# Shaping an antibody Fv against a Pseudarthrobacter helical bundle

The target is a three-helix bundle dimerization domain-containing protein from an unclassified Pseudarthrobacter.

Target sequence: MSDDPKEPLVLRLVERLAASYPELPRDHIEGVVAEEYDVLDHHARIRTYIPILVERSAWNRLHREGTRLSP

Starting Fv, with heavy (HC) and light (LC) chains each numbered sequentially: VH: QVQLVESGGGLIQPGGSLRLSCAVSGFTFSKNLMTWVRQAPGKGLEWVSVISSDGDTNYADSVVGRFTISRDNSKNTLYLQMNSLRAEDTAVYYCASPNLEERSNLAFAYWGQGTLVTVSS VL: DIQMTQSPSTLSASVGDRVTITCRASQSVYSFLAWYQQKPGKAPKLLIYDASSLQSGVPSRFSGSGSGTEFTLTISSLQPDDFATYYCQQYISFDSPTFGQGTKVDIK

The predicted pose of the binder on its target:
């Protein structure tokens, strides 16, 4: 169990994304979310709304990947 | 029905003080990011200040140390205390906020009508 | 601060013209970019969010494209209601967002 207050939000985001992209490995989805968090963490001091932006950017990235994998 | 209504603008001499208010209805104010944006006559939009739901704040360099953003969640009201006013602070002041409930993004979906502050001797 | 630069500053166009406005960021803002329309005496109105997503109630002749540092707003067939000033805005730094200087679209 993690004591990080943002961990439950990240877990729920990963689960929503995994449900939308069942063909993608969960580890890949977790990696995309972590990368998007890294990007946003460098640009804002206020932490409250970072999960909202991560959700949008991760969804957009995974949607693009899913479209490419479905010829 | 979202409404943002600014008030408190007026004519003031340089060095003076004013307090702006923005009354909010139609969304959960206590959870939303709230922002002040200003526009000098004939000029573009300039971000002024932001306050998070947790009370964390940030300010543009042009106003830091002189302006204080605050919120009263029990009154659904955003404030901007403006001290040591200068001629270059003359502008229409807007409050603005994102739509956190539908789009999960931080673009400003909601704007008030603005209140004019004129700093002139 | 992330600086946003629009071009052109002013353009003249006729009803029916295709209009393109560009916005350049001083560093990558990824897709965290919005476009606003403003008419004299009125508050700005959100047109586009996430670089290319159309806000509810905005006519489909408006479209946005780009990512990273270069973005465009396109009006496919200019209408009389579209003569206004347009602003881009980054929100990757949502606690210190910045706007472009604006592009005024005038009637020719």
């Amino acid at each position: 169990m993690s004591d990080d207050p943002k961990e439950p939000l990240v877990l729920r985001l990963v689960e929503r994304l995994a449900a939308s992209y069942p063909e993608l490995p969960r580890d890949h989805i977790e990696g995309v979310v972590a990368e998007e968090y890294d990007v946003l963490d460098h640009h804002a001091r206020i932490r409250t709304y970072i999960p909202i932006l991560v959700e949008r950017s991760a969804w957009n990235r995974l949607h693009r990947e899913g479209t490419r994998l479905s010829p | 029905q979202v409404q943002l209504v600014e008030s408190g603008g007026g004519l003031i001499q340089p060095g003076g003080s004013l307090r702006l208010s923005c009354a909010v209805s139609g969304f959960t104010f206590s959870k939303n990011l709230m922002t002040w944006v200003r526009q000098a006559p004939g000029k573009g939009l300039e971000w002024v200040s932001v306050i998070s739901s947790d009370g964390d704040t940030n300010y543009a360099d042009s106003v830091v140390g002189r302006f204080t953003i605050s919120r009263d969640n029990s009154k659904n009201t955003l404030y901007l205390q403006m001290n040591s006013l200068r001629a270059e602070d003359t502008a229409v002041y807007y409050c603005a906020s994102p739509n956190l409930e539908e789009r999960s993004n931080l673009a400003f979906a909601y704007w008030g009508q603005g209140t004019l502050v004129t700093v002139s001797s | 601060d992330i600086q946003m630069t629009q071009s052109p500053s002013t353009l003249s166009a006729s009803v029916g013209d295709r209009v393109t406005i560009t916005c350049r960021a001083s560093q990558s803002v990824y897709s965290f970019l919005a476009w606003y329309q403003q008419k004299p005496g009125k508050a700005p109105k959100l047109l586009i969010y996430d670089a290319s997503s159309l806000q509810s109630g905005v006519p489909s002749r408006f479209s946005g494209s780009g990512s990273g540092t270069e973005f465009t707003l396109t009006i496919s067939s200019l209408q009389p209601d579209d003569f206004a000033t347009y602003y881009c805005q980054q929100y990757i730094s949502f606690d210190s967002p910045t706007f472009g200087q604006g592009t005024k679209v005038d009637i020719k």

Every structure and binding outcome here is predicted by computation, not measured.

## 1. What does LC F32N + I92K do in CDR-L1 and CDR-L3?

Result: The pair is predicted to weaken binding sharply. In the starting design, our first template, LC F32 rests against the target's helical L40, L53 and S57, and LC I92 against H43. The variant has no reliable pose. Polar replacements probably suit this largely hydrophobic patch poorly, though neither can be blamed alone.

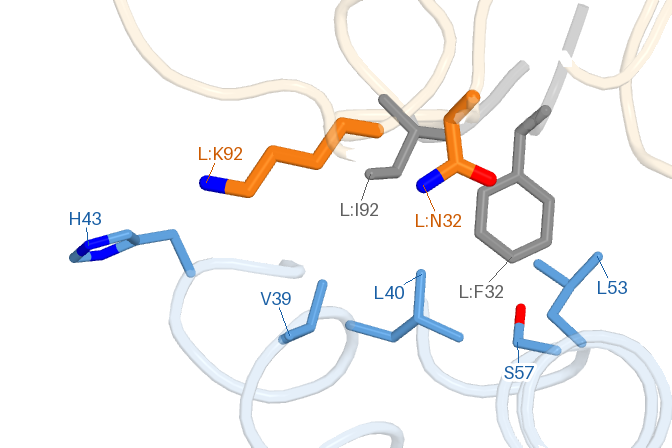
LC F32N + I92K near target L40, H43 and L53, with old side chains gray, new ones orange and target residues blue. Only one of the repeated predictions is pictured each time, with dashes for its possible hydrogen bonds; the description keeps to bonds found in a majority of the models.

## 2. How does HC S52L fare in CDR-H2?

Result: It is a far poorer predicted binder. HC S52 sits against Y49 in a target loop, and with leucine the complex cannot be placed confidently. There may be room only for a small side chain.

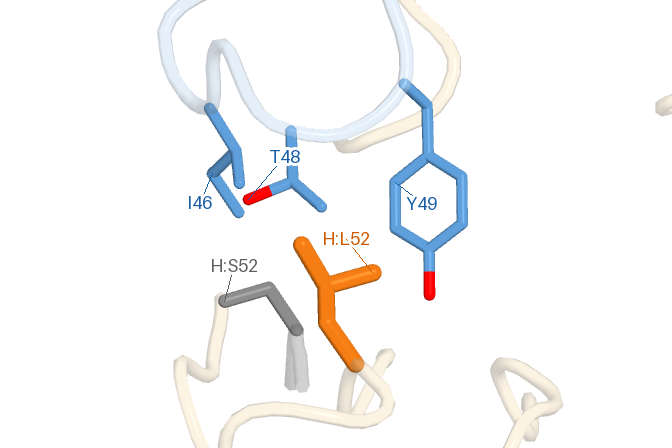
HC S52L beside target I46, T48 and Y49.

## 3. What follows from HC L33I in CDR-H1?

Result: The modelled interface deteriorates. Both residues pack against target Y49 and make a backbone hydrogen bond to it. Farther away, LC D50 trades its salt bridge with target R56 for a hydrogen bond to N60, and LC D95 picks up R45. Isoleucine's different branching may shift the fit at the expense of that charge pair.

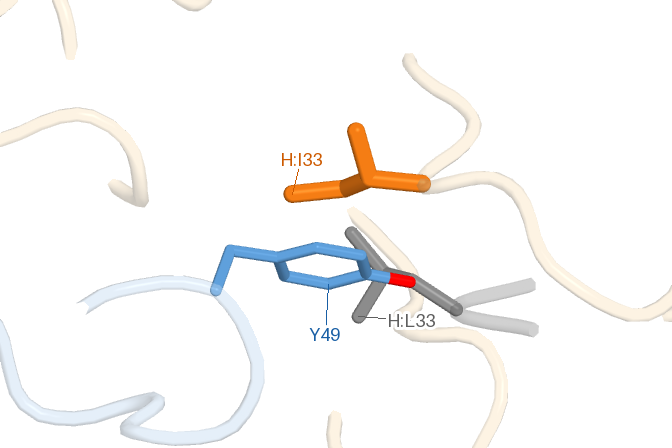
HC L33I beside target Y49.

## 4. What is the effect of HC R103K in CDR-H3?

Result: This variant is predicted to bind better and becomes the template. The arginine grazes target R56, whereas lysine makes no lasting contact, and LC I92 gains packing against target L40. Moving a positive charge away from R56 may help.

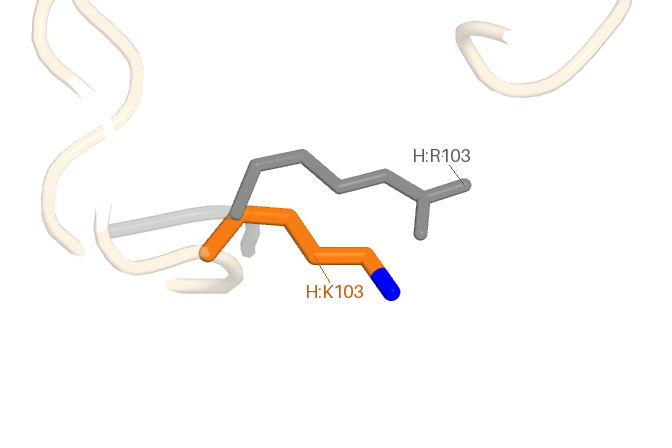
HC R103K, with no target residue close enough to draw.

## 5. Where does HC N32S in CDR-H1 lead?

Result: Predicted binding weakens. The asparagine only brushes target Y49, while serine makes a backbone hydrogen bond to it and HC S104 settles against target R56. These apparent gains do not explain the decline.

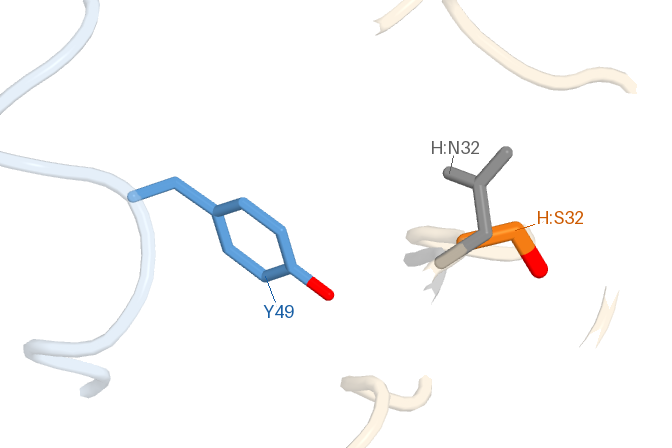
HC N32S next to target Y49.

## 6. How does CDR-L2 respond to LC S53R?

Result: The variant is predicted to bind worse. The serine lies at the edge of target R56, so arginine brings two positive charges together, and they probably repel. LC I92 also loses target L40, although LC F94 gains L53.

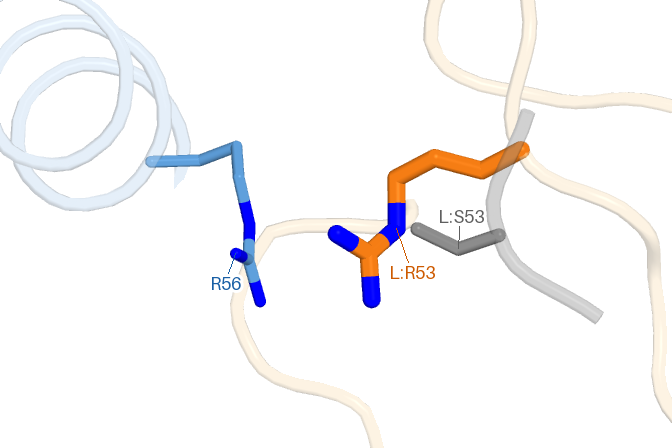
LC S53R near target R56.

## 7. What comes of HC S52I + LC F94M, in CDR-H2 and CDR-L3?

Result: The modelled interface deteriorates badly. Isoleucine presses on target I46, T48 and Y49, which serine only skims in this template. Methionine keeps none of the phenylalanine's steady packing on A44, I46, Y49 and I50. Hydrogen bonds from HC K31 to Y49 and HC D54 to T48 also vanish. Crowding, loss of the aromatic ring or both could be responsible.

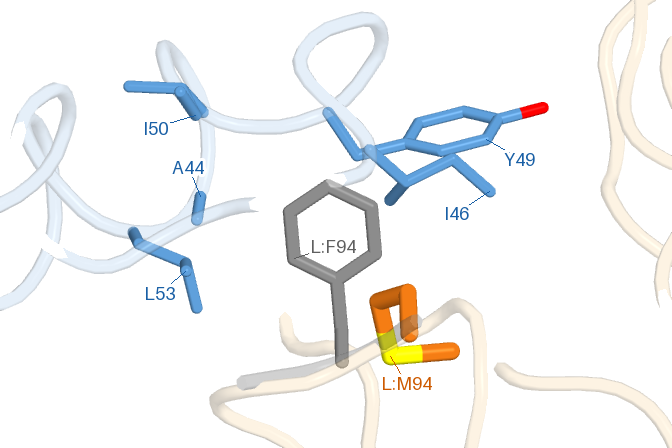
LC F94M among target A44, I46, Y49, I50 and L53.

## 8. What happens with LC Y91H in CDR-L3?

Result: Predicted binding is essentially unchanged, and the template stays. Histidine gives up the tyrosine's packing on target L53. LC F32, LC I92 and HC K31 each lose a contact too, but HC K103 and S104 engage target R56 and HC D54 packs against T48. The gains and losses seem to cancel.

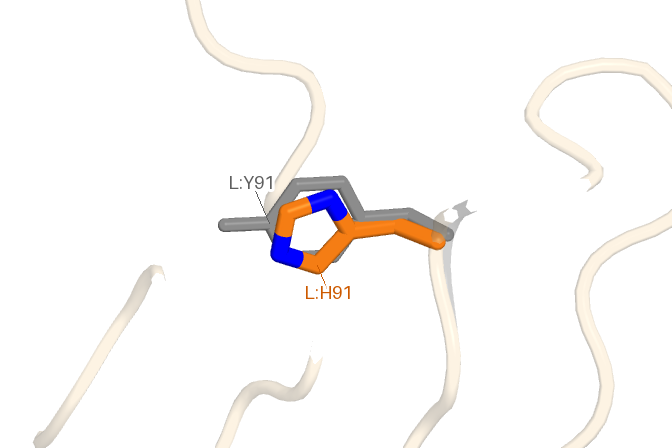
LC Y91H, with the old binder laid onto the new pose and no target residue near enough to show.

## 9. What does HC D54K do in CDR-H2?

Result: It is predicted to weaken binding. The aspartate hydrogen-bonds to T48 in the target loop, which lysine hardly reaches. A short hydrogen-bond acceptor appears to suit this threonine better than a long, positive side chain.

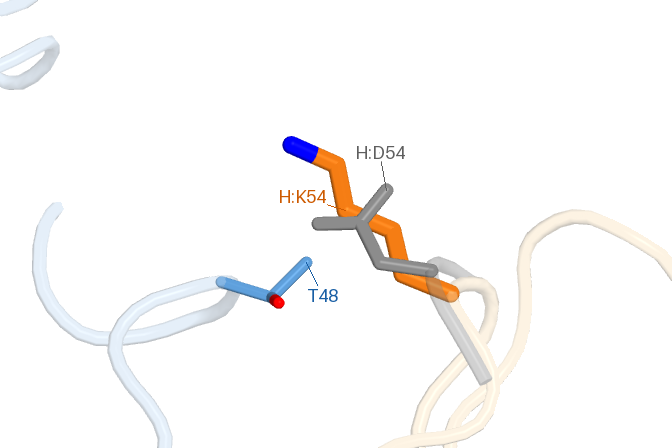
HC D54K beside target T48.

## 10. How does LC F32T + D95V fare in CDR-L1 and CDR-L3?

Result: Predicted binding is much worse, and no dependable pose emerges. In the template, LC F32 covers target L40 and L53, while LC D95 lies against A44 and I46 and hydrogen-bonds to the backbone of R45 and I46. Threonine lacks the ring and valine's side chain cannot hydrogen-bond, so either could contribute.

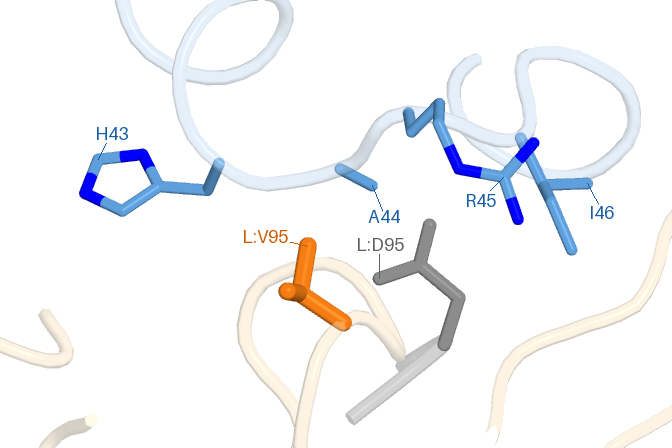
LC D95V by target H43, A44, R45 and I46, with the variant laid onto the earlier design's pose.

## 11. What follows from HC S104R + LC S31T, in CDR-H3 and CDR-L1?

Result: The modelled interface improves, and both substitutions enter the template. Where HC S104 merely brushes target I52 and R56, arginine forms a salt bridge with the helical E55, despite the nearby positive R16. LC S31 has no steady contact, while threonine grazes target R56 and N60. LC F94 also gains L53. The salt bridge is a plausible cause, but this step cannot separate the two substitutions.

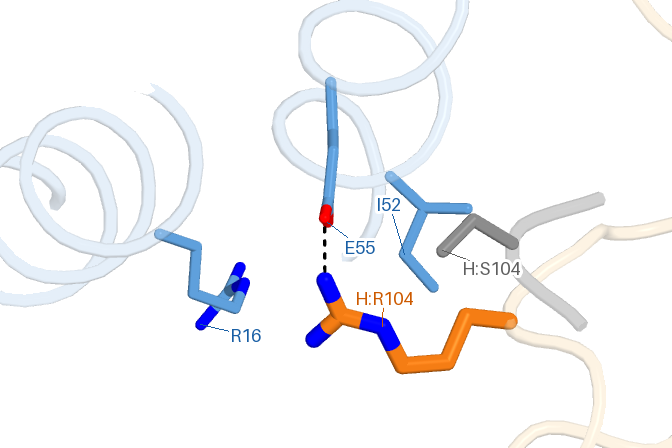
HC S104R near target R16, I52 and E55.

## 12. What is the effect of HC L100F + LC Y30R, in CDR-H3 and CDR-L1?

Result: This is a much poorer predicted binder. HC F100 keeps the leucine's contact with target Y49 and adds I52. LC R30 keeps the tyrosine's contact with V39 and forms a salt bridge with E36, but approaches the positive R61. Meanwhile, HC L106 loses I52, and LC F32 and D50 lose packing against R56. Bulk or repulsion may be unsettling neighbouring contacts.

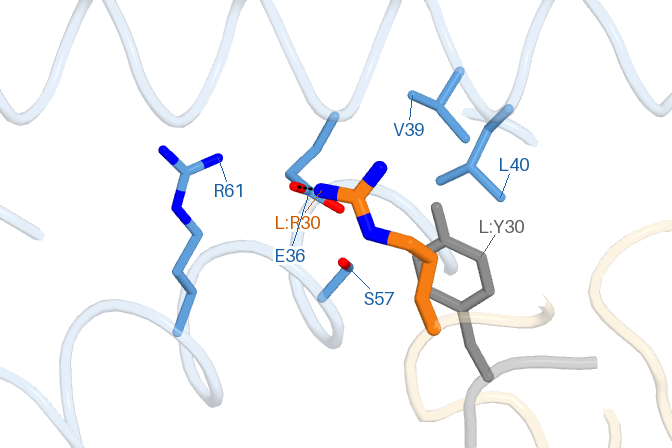
LC Y30R near target E36, V39 and R61.

## 13. Where does HC R104I in CDR-H3 lead?

Result: The substitution is predicted to weaken binding. Isoleucine exchanges the salt bridge with target E55 for packing on I52 and a backbone hydrogen bond to R56. HC L106 loses Y49 and I52, and HC K31 its bond to Y49. As the only substitution here, it suggests that arginine itself is valuable at this position.

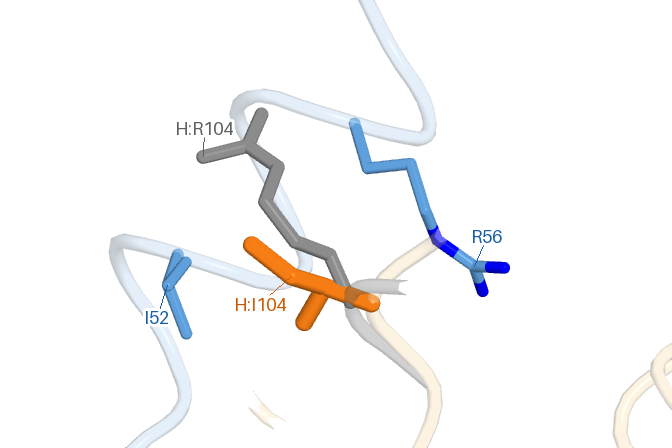
HC R104I by target I52 and R56, with the old binder laid onto the new pose.

## 14. What happens with LC D95N in CDR-L3?

Result: Predicted binding falls steeply. Aspartate bonds to the target backbone at R45 and I46, whereas asparagine bonds at H43 and R45 and packs on R45 instead of A44 and I46. LC F94 loses A44 and Y49, and HC K31 its bond to Y49. A carboxylate can accept hydrogen bonds on both oxygens, so replacing one with a donor probably changes how the loop is held.

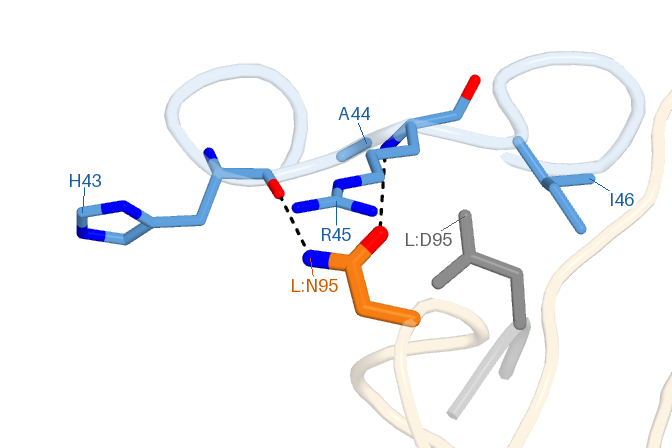
LC D95N by target H43, A44, R45 and I46, with the old binder laid onto the new pose.

## 15. How does CDR-H3 respond to HC K103N + N105S?

Result: The pair is predicted to strengthen binding and is carried into the template. Neither residue at HC 103 holds a target contact, and both residues at HC 105 just skim target I52. HC L106 even loses I52, and LC Y91 loses L53. The contacts leave this gain unexplained.

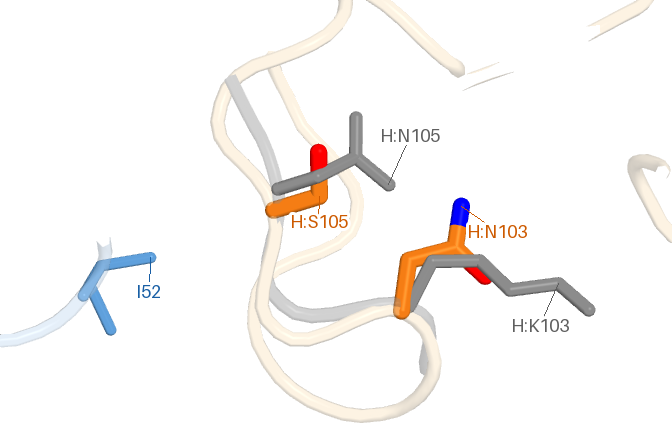
HC K103N + N105S, shown with target I52.

## 16. What comes of HC S52R + R104P, in CDR-H2 and CDR-H3?

Result: The variant is predicted to bind far worse, with no trustworthy pose. Arginine adds bulk where serine lightly touches target I46, T48 and Y49. Proline cannot make the salt bridge to E55 and restricts the backbone. Either could be disruptive.

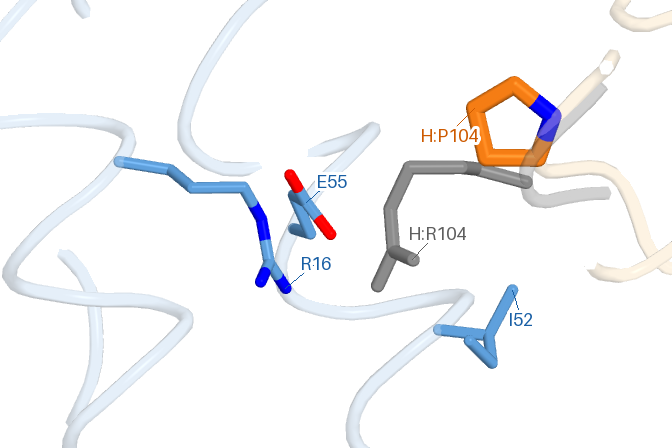
HC R104P near target R16, I52 and E55, with the variant laid onto the earlier design's pose.

## 17. What does HC R104L + LC F32K do in CDR-H3 and CDR-L1?

Result: The modelled interface deteriorates greatly. Leucine rests on target R56 instead of pairing with E55. Lysine trades the phenylalanine's packing on L40, L53 and R56 for a hydrogen bond to S57. LC I92 loses L40, and HC K31 its bond to Y49. The new contacts seem poor compensation, though each substitution's share is unknown.

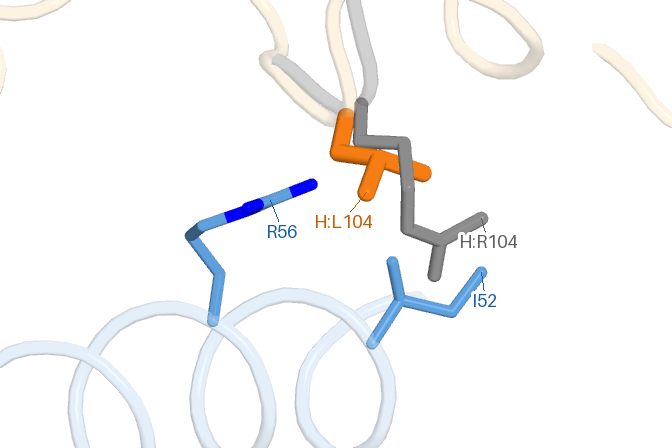
HC R104L by target I52 and R56, with the old binder laid onto the new pose.

## What does this target want from a binder?

The best design comes from step 15 and differs from the start by HC R103N + S104R + N105S and LC S31T. It is predicted to bind far better than the starting Fv, with a confidently modelled interface.

Final sequence: VH: QVQLVESGGGLIQPGGSLRLSCAVSGFTFSKNLMTWVRQAPGKGLEWVSVISSDGDTNYADSVVGRFTISRDNSKNTLYLQMNSLRAEDTAVYYCASPNLEENRSLAFAYWGQGTLVTVSS VL: DIQMTQSPSTLSASVGDRVTITCRASQSVYTFLAWYQQKPGKAPKLLIYDASSLQSGVPSRFSGSGSGTEFTLTISSLQPDDFATYYCQQYISFDSPTFGQGTKVDIK

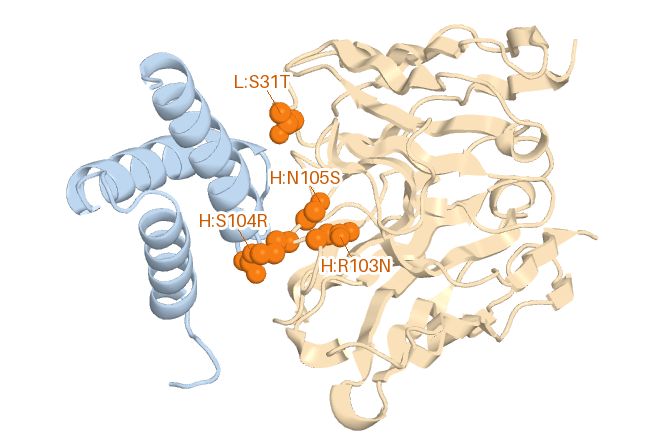
The final complex, with the target pale blue, the binder pale orange and side chains that differ from the start as orange spheres.

At the target's A44 to Y49 loop, the predictions favor precise hydrogen bonding surrounded by hydrophobic packing. LC D95 holds the backbone of R45 and I46, and HC D54 pairs with T48, so both are best left as aspartate. HC L33, L100 and L106 and LC F94 pack around Y49, while HC K31, N32 and S53 hydrogen-bond to it. HC 52 appears to need a small residue.

On the helices, the predictions favor hydrophobic cover for target L40 and L53, supplied by LC F32, I92 and F94. Every variant replacing LC F32 or F94 fares much worse, although always alongside a second substitution. Two salt bridges complete the interface: HC R104 with target E55, and LC D50 with target R56.

The predictions argue against bulk at HC 52, added positive charge beside target R56, and trading the E55 salt bridge for hydrophobic contact. Even conservative substitutions, such as HC L33I and LC D95N, can be costly. The modelled gains come from positions at the rim of the interface, with its central residues kept.